# Designing a minibinder against BioD

The target is the ATP-dependent dethiobiotin synthetase BioD from Alteromonadales.

Target sequence: MRKYFITGTDTDVGKTVASTALVNAFVAQGSRVVGHKPISAGCEQTDLGLRNEDANLLMAQSNVPLAYELINPFAFREPIAPHIAAQRSAQTITEQELLANYRELMALDIDVLISEGAGGWLLPINSEQVLPDVVQQCAMPIIMVVGMRLGCLNHALLTQQAILASGCHIAGWIANAPETQPFFHENLATLQARIDAPLLGVIPKVASATEAARYLDISLLG

Starting binder sequence: GGDDGDFEGLTEEEFAEVLEELLEKLEDAEEEMEELGEQVDEDTLEALQMAYIEYKKAKIHNVPVEEKIKNLKDFRDAVDDLIERVEEIRNR

Folding the sequences together gives this model.
Amino acid sequence: MRKYFITGTDTDVGKTVASTALVNAFVAQGSRVVGHKPISAGCEQTDLGLRNEDANLLMAQSNVPLAYELINPFAFREPIAPHIAAQRSAQTITEQELLANYRELMALDIDVLISEGAGGWLLPINSEQVLPDVVQQCAMPIIMVVGMRLGCLNHALLTQQAILASGCHIAGWIANAPETQPFFHENLATLQARIDAPLLGVIPKVASATEAARYLDISLLG
Amino acid sequence: GGDDGDFEGLTEEEFAEVLEELLEKLEDAEEEMEELGEQVDEDTLEALQMAYIEYKKAKIHNVPVEEKIKNLKDFRDAVDDLIERVEEIRNR
């Protein structure tokens, strides 16, 4: 089983665009792929329980049908930091519960697991623990999503340092560029020179995961 | 510009050399816009950015040479448009 954890350099940098594009690309190559959103906030109440848009988009691109609760075990209604949403719901997100969820997924007969984070890399899950500790224990290679916008150079380099400091490694990175910026090629070249991982591609403004996938070269992931 | 014969018959090394020349022209034009106190308009930024992204995509994938030529022509045309804008500002 190939497994990747998708992180972002900040909130709203395009993790879900990148994650659904990755699921789409691996499915197109004939892999059995599961998209996973372990923690989500801002969920909608439905007749079947809380549902998260990112999780729904990942499941729609996945070609292995699984129960929603296996894909998105920690879902919160409030659109705030997940550990705060958990506290306000009299719940606690723990490493033990997240590790159990990952172990169940990794026991499945699938080829690829794409696990999408929430917020940035250093996501608190409770008063004592952070999501990177779970990712490290699962030995998941990291794909870093950089939103190409003012400040992206600093955020990307800091995120890279934090990933490495967590005992994880970066298997690749994706530049998400839905908006224009001055000096785009200079900023991209700077990141290519300083991020110690292959650039999988640059995703412009796109209408679908299929379109986004056309901008990625997943063969660079080995 | 837009001559159908542009860039035909180029080797991969020659494609890279043309791209490097266009990037130098772009950097010079961007610097001139800053010195003039002007910002590049959004349509020109979009054309530059999309052409560069499409060229990088073509380089990653095994695309027909005709697509590489089209992407490089699109990038050149966007760079030429910016250079024309610099000249227009200088002549007012």

All structures and binding effects described here are computed, not measured.

## Helices 1 and 2 beside the target's F183 to E186

Is predicted binding lost when the binder takes on L26G+Y52A+I60Y?

Yes, it declines. G26 loses leucine's contact with target H185, and A52 still meets target F184 and H185 but no longer reaches L188. In the binder's loop, Y60 keeps target D217 and adds L220. That gain may not repay the trimming of two helical side chains. The starting design remains the parent sequence, on which the next variant is built.

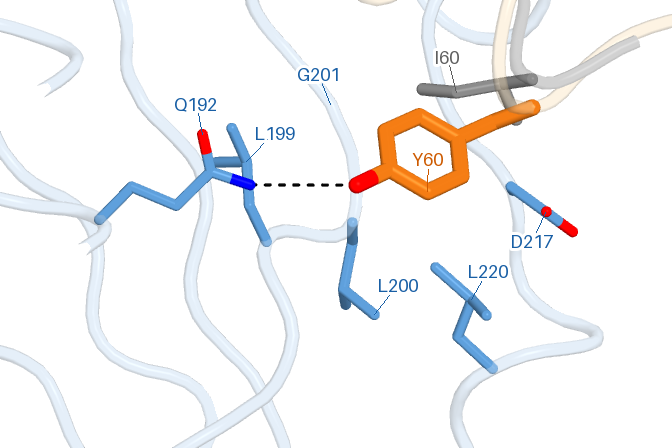
I60Y near target Q192, L199, D217 and L220, with the old side chain gray, the new one orange and target residues blue. Each close-up shows one of several predicted models, with close polar atoms joined by dashes; some don't hold up in repeat predictions, and the text doesn't count them.

Is the L26M+E30L variant predicted to improve on the parent sequence?

No, it is a large step backward. In the parent's helix 1, L26 rests against target H185, while E30 meets target F183 and lies near the like-charged E186. Removing that charge might seem helpful, but the variant cannot be placed reliably on the target, so its contacts offer no explanation.

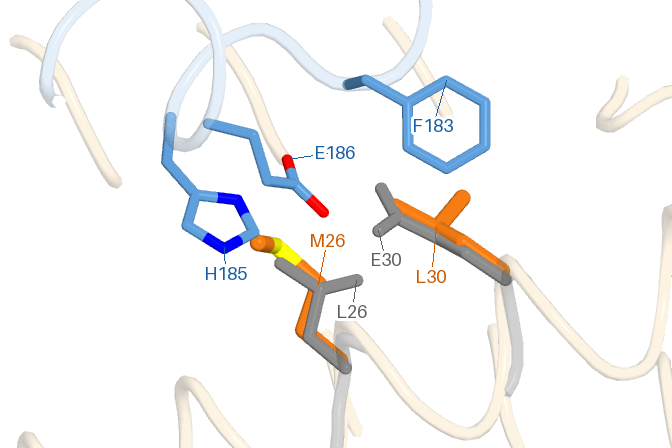
L26M+E30L overlaid on the parent's pose, beside target F183, H185 and E186.

Is it true or false that E30Y+I53L would cost the binder some predicted binding?

True, much of it is lost, and no dependable bound arrangement emerges. The parent's I53, on helix 2, nestles among target F184, V202, P204 and Y215. Leucine branches differently and may fit this hydrophobic patch poorly, although the bulky Y30 could also be responsible.

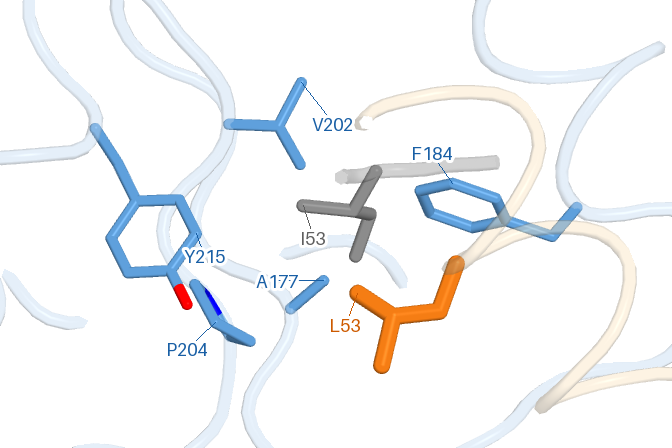
I53L overlaid on the parent's pose, among target F184, V202, P204 and Y215.

Should I expect E30H+K70R to boost binding?

Yes, a boost is predicted. H30 trades target F183 for H185 and removes a negative charge near target E186. On helix 3, R70 reaches target R214, where lysine had no stable contact. Both arginines are positive, but binder D74 now forms a salt bridge to R214 that may offset their repulsion. Binder L23 and L26 lose touch with target H185. Either mutation could drive the gain, and both are carried forward.

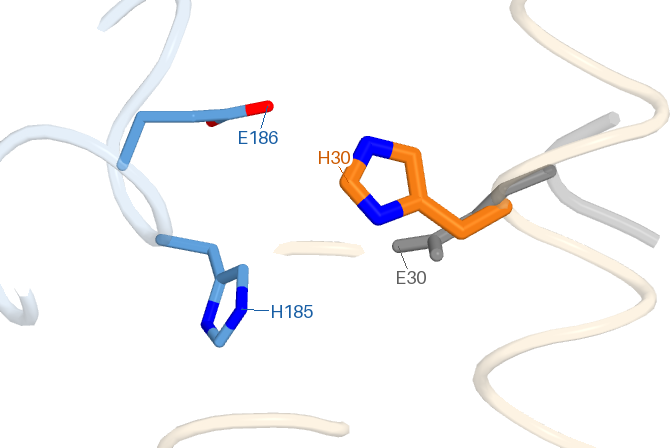
E30H beside target H185 and E186, with the earlier binder overlaid on the new pose.

## Along helix 2

Is predicted binding lost with H30A+E46T?

No, it is gained. On helix 2, E46 only grazes target T180, whereas the shorter, hydroxyl-bearing T46 hydrogen-bonds to it. A30 gives up the contact with target H185. The new bond plausibly outweighs that loss, though the two effects are not separated. Both mutations join the parent sequence.

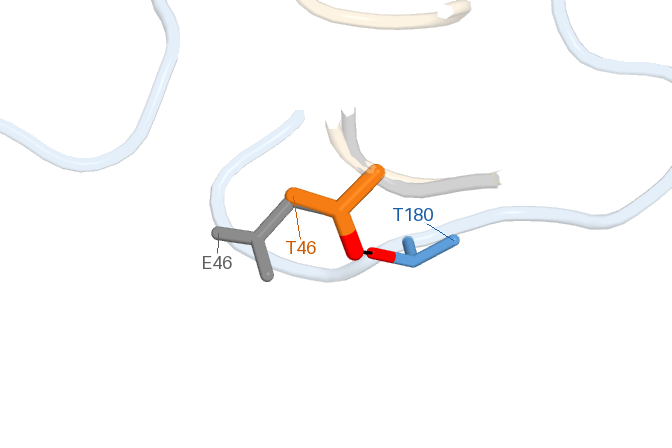
E46T beside target T180.

Would the I53K+H61S variant be expected to bind better than the parent sequence?

No, it is predicted to be far worse, and its position on the target is uncertain. The parent's H61 merely brushes target D217 and S219, so suspicion falls mainly on K53, which would bring a charge into the hydrophobic patch that isoleucine occupies.

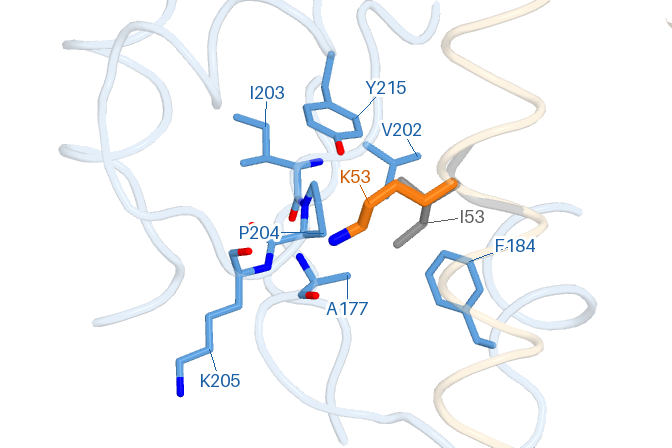
I53K overlaid on the parent's pose, among target F184, V202, P204 and Y215.

Is it true or false that A30H+K56Q+D74E would cost the binder some predicted binding?

False, it gains. H30 restores the contact with target H185. On helix 2, Q56 exchanges lysine's hydrogen bond to target Q192 for light contacts with target L188, Q192, L199 and V202. The longer E74 keeps the salt bridge to target R214, and binder N62 picks up target S219. A neutral residue may suit the largely nonpolar surroundings of position 56, but no single mutation can be credited. All three are carried forward.

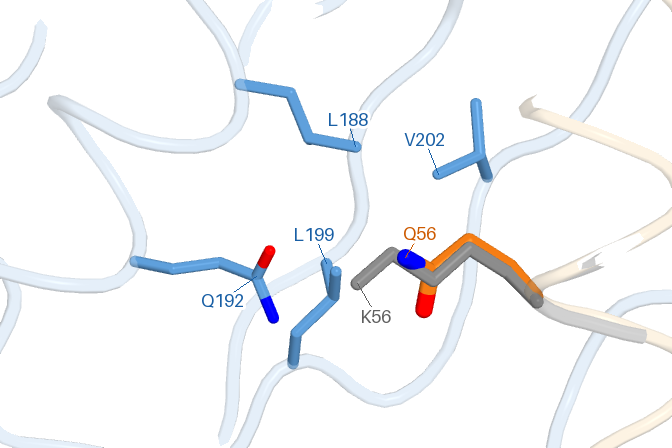
K56Q near target L188, Q192, L199 and V202.

## Around the target's R214 and Y215

Should I expect E54W+R70W to boost binding?

No, expect a decline. Binder E54 lies against target Y215 and hydrogen-bonds to it, while W54 hardly reaches it. W70 loses the contact with target R214, and the bonds from binder N71 and E74 to that arginine disappear too. The large rings seem to disrupt a polar network without replacing it.

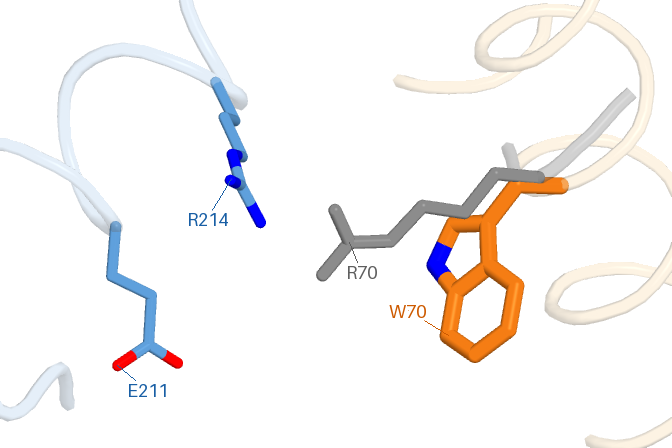
R70W near target E211 and R214.

Is predicted binding lost with T46E+K57Y+N71E?

Yes, it falls sharply. E46 still touches target T180 but lacks threonine's hydrogen bond. On helix 3, E71 loses asparagine's hydrogen bond to target R214 and forms no salt bridge in its place. On helix 2, Y57 keeps lysine's contacts with target R214 and Y215 without the like charge. The missing hydrogen bonds are a plausible cause, though the tyrosine may contribute.

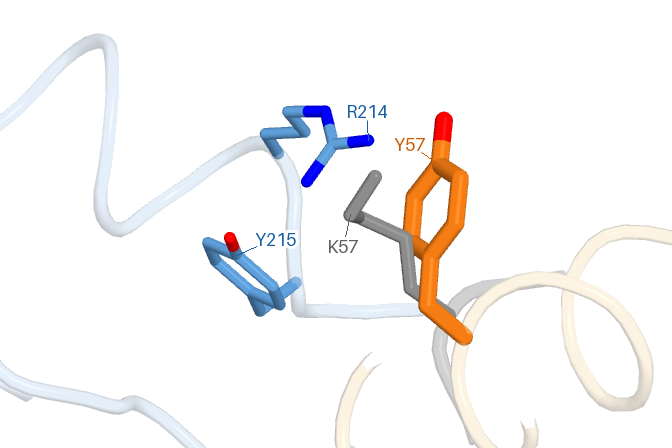
K57Y beside target R214 and Y215.

Is the H30Y+K57D variant predicted to be an improvement on the parent sequence?

No, it is a step backward. Y30 adds target P182 and F183 to histidine's contact with H185. D57 keeps target Y215 but loses R214 despite its complementary charge, perhaps because it is too short. Binder T46 also loses its hydrogen bond to target T180, and binder I60 leaves target D217. More contact on helix 1 may come at the expense of the fit elsewhere.

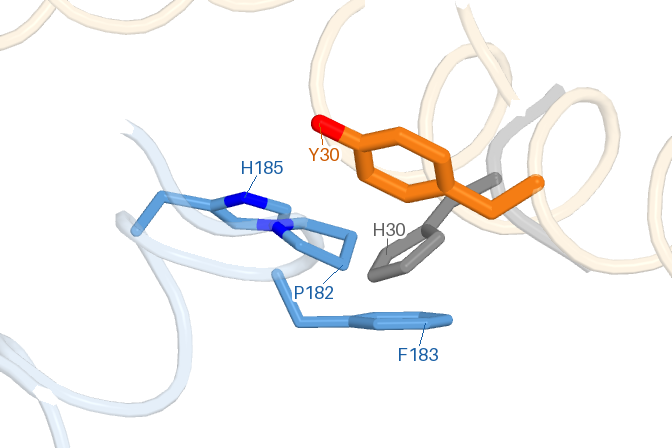
H30Y beside target P182, F183 and H185, with the earlier binder overlaid on the new pose.

Is it true or false that I53L+R70Y would weaken predicted binding?

True, and by a lot. L53 retains target V202, P204 and Y215 but misses F184. Y70 stays against target R214, as arginine does, while binder E54 no longer rests on target Y215. Both variants containing I53L fare very badly, suggesting that isoleucine's shape matters, although neither tests it alone.

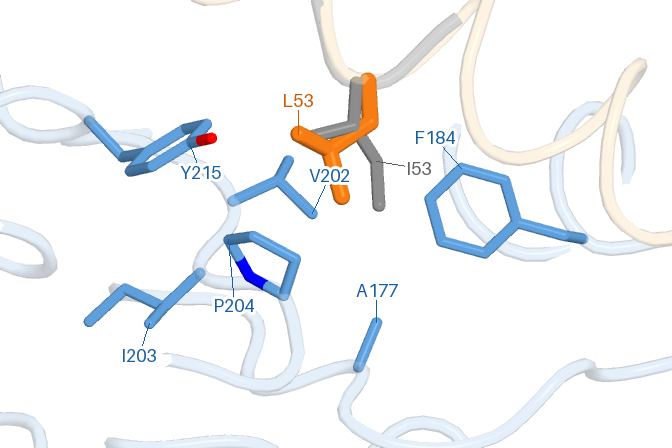
I53L among target F184, V202, P204 and Y215.

## The rim and the core of the interface

Should I expect E42K+H61F to boost binding?

No, expect little change. Binder E42 only skims target T180, and K42 makes no lasting contact. In the loop, F61 brushes target D217 as lightly as histidine does. These positions appear too peripheral for a charge reversal or a more hydrophobic ring to matter much. The parent sequence stays as it is.

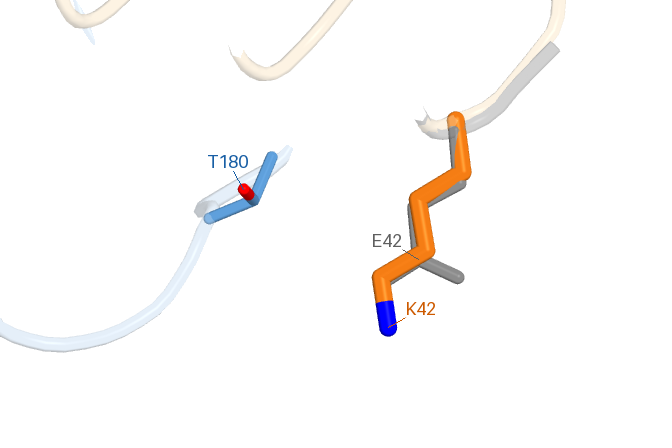
E42K near target T180.

Is predicted binding lost with Y52F+K57Y?

Yes, it drops steeply. Without the hydroxyl, F52 meets target F184 and L188 as well as H185, and Y57 keeps target R214 and Y215. Binder H30 shifts from target H185 to F183, and binder N62 leaves target S219. These contacts do not explain so large a drop, though K57Y is now common to two very poor variants.

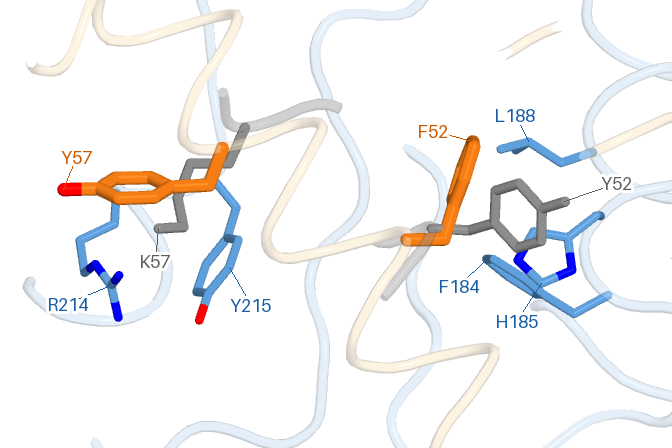
Y52F+K57Y with target F184, H185, L188, R214 and Y215.

Does the Q49G+R70K variant improve on the parent sequence in predicted binding?

No, it falls far behind, with no trustworthy model of the complex. The parent's Q49 hydrogen-bonds to the backbone of target E179 and Q181 and lies against T180 and F184. Glycine removes that side chain and tends to destabilize helices. R70K, opposite target R214, only restores the lysine of the starting design, so Q49G is the likelier cause.

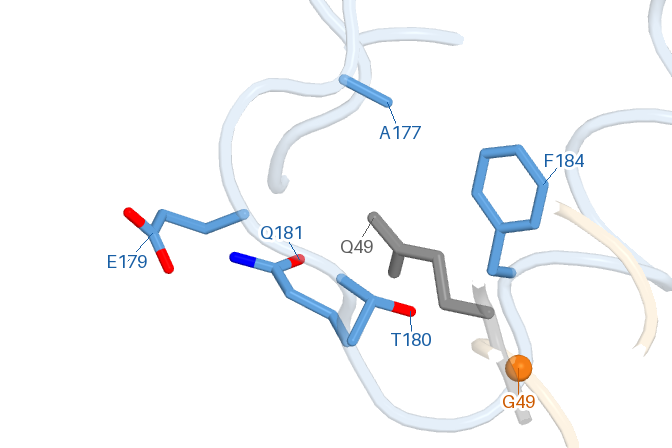
Q49G beside target E179, T180, Q181 and F184.

Is it true or false that E34D+I60L+E74Q would cost the binder some predicted binding?

True, binding is expected to weaken. On helix 1, the shorter D34 withdraws from the like-charged target E186, and in the loop L60 touches target L216 as well as D217. However, neutral Q74 reduces the salt bridge with target R214 to a hydrogen bond, while binder E54 and K57 lose their close fit against target Y215 and R214, respectively. This loosening may outweigh the gains.

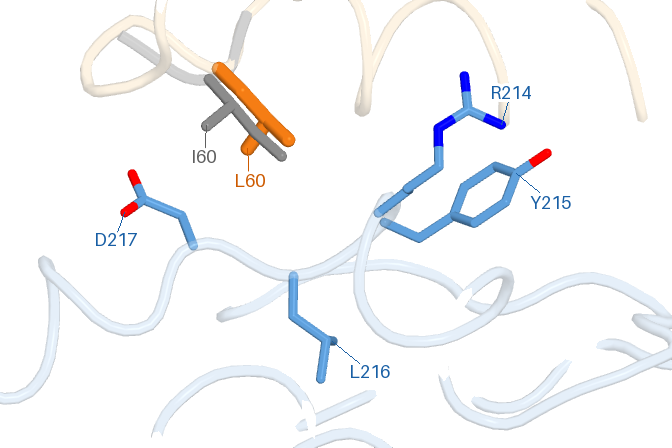
I60L near target R214, Y215, L216 and D217.

Should I expect T46V+K57R to boost binding?

No, expect a severe decline. The variant finds no convincing placement, so any reason is tentative. Valine resembles threonine in shape but has no hydroxyl to offer target T180, and R57 would put a larger positive group beside target R214. Even conservative-looking mutations can be costly.

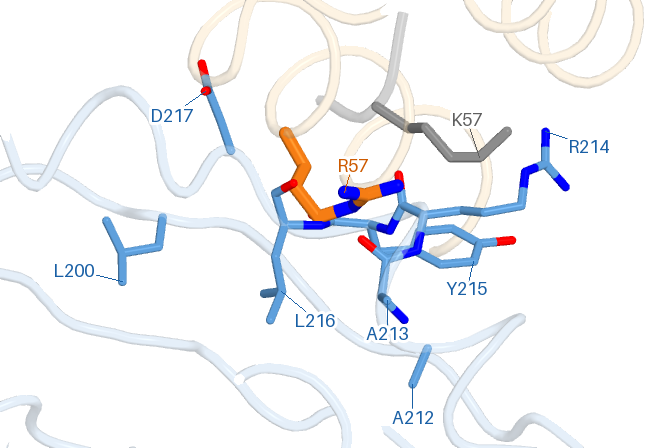
K57R overlaid on the parent's pose, near target R214, Y215 and D217.

Is predicted binding lost with T46Y+Y52S?

Yes, it declines. Y46 leans on target T180 but loses the hydrogen bond. S52 replaces tyrosine's contact with target H185 by a hydrogen bond and also touches F184, while binder H30 gains a hydrogen bond to target E186. These additions apparently fail to make up for losing the threonine, the aromatic ring at position 52, or both.

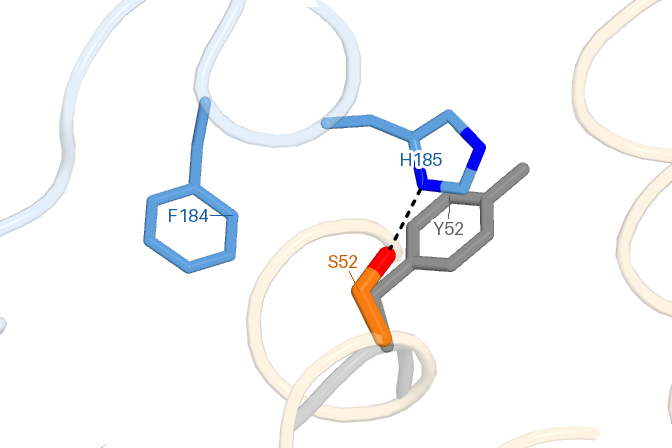
Y52S beside target F184 and H185.

## The whole interface

The best design is the one produced by A30H+K56Q+D74E, which differs from the start by E30H+E46T+K56Q+K70R+D74E. It is predicted to bind far better than the starting design, and its interface is modelled with confidence.

Final binder sequence: GGDDGDFEGLTEEEFAEVLEELLEKLEDAHEEMEELGEQVDEDTLTALQMAYIEYQKAKIHNVPVEEKIRNLKEFRDAVDDLIERVEEIRNR

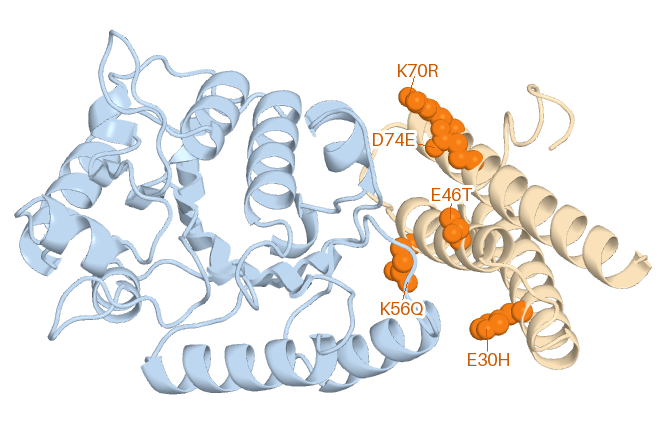
The final complex, with the target pale blue, the binder pale orange and side chains that differ from the start as orange spheres.

Because every variant combines mutations, the preferences at single positions are inferences. The predictions favor an interface carried by the binder's helix 2. It offers a small hydroxyl-bearing T46 to target T180, the amide of Q49 to the backbone of target E179 and Q181, and a branched, hydrophobic I53 to target F184, V202, P204 and Y215. Binder Y52 and H30 meet target H185, and position 56 accommodates a neutral glutamine.

Around target R214 and Y215, the predictions favor a polar network of binder residues: E54 and N71 for hydrogen bonds, E74 for a salt bridge, and the long K57 and R70 despite their positive charge. Binder positions 42 and 61 appear tolerant.

The predictions argue against reshaping or charging binder I53, stripping away Q49, giving up the hydrogen bond from T46, replacing Y52 or K57, and putting aromatic rings at positions 54 or 70. They favor keeping this fitted core and its polar bonds over adding contacts or removing every like-charge pair.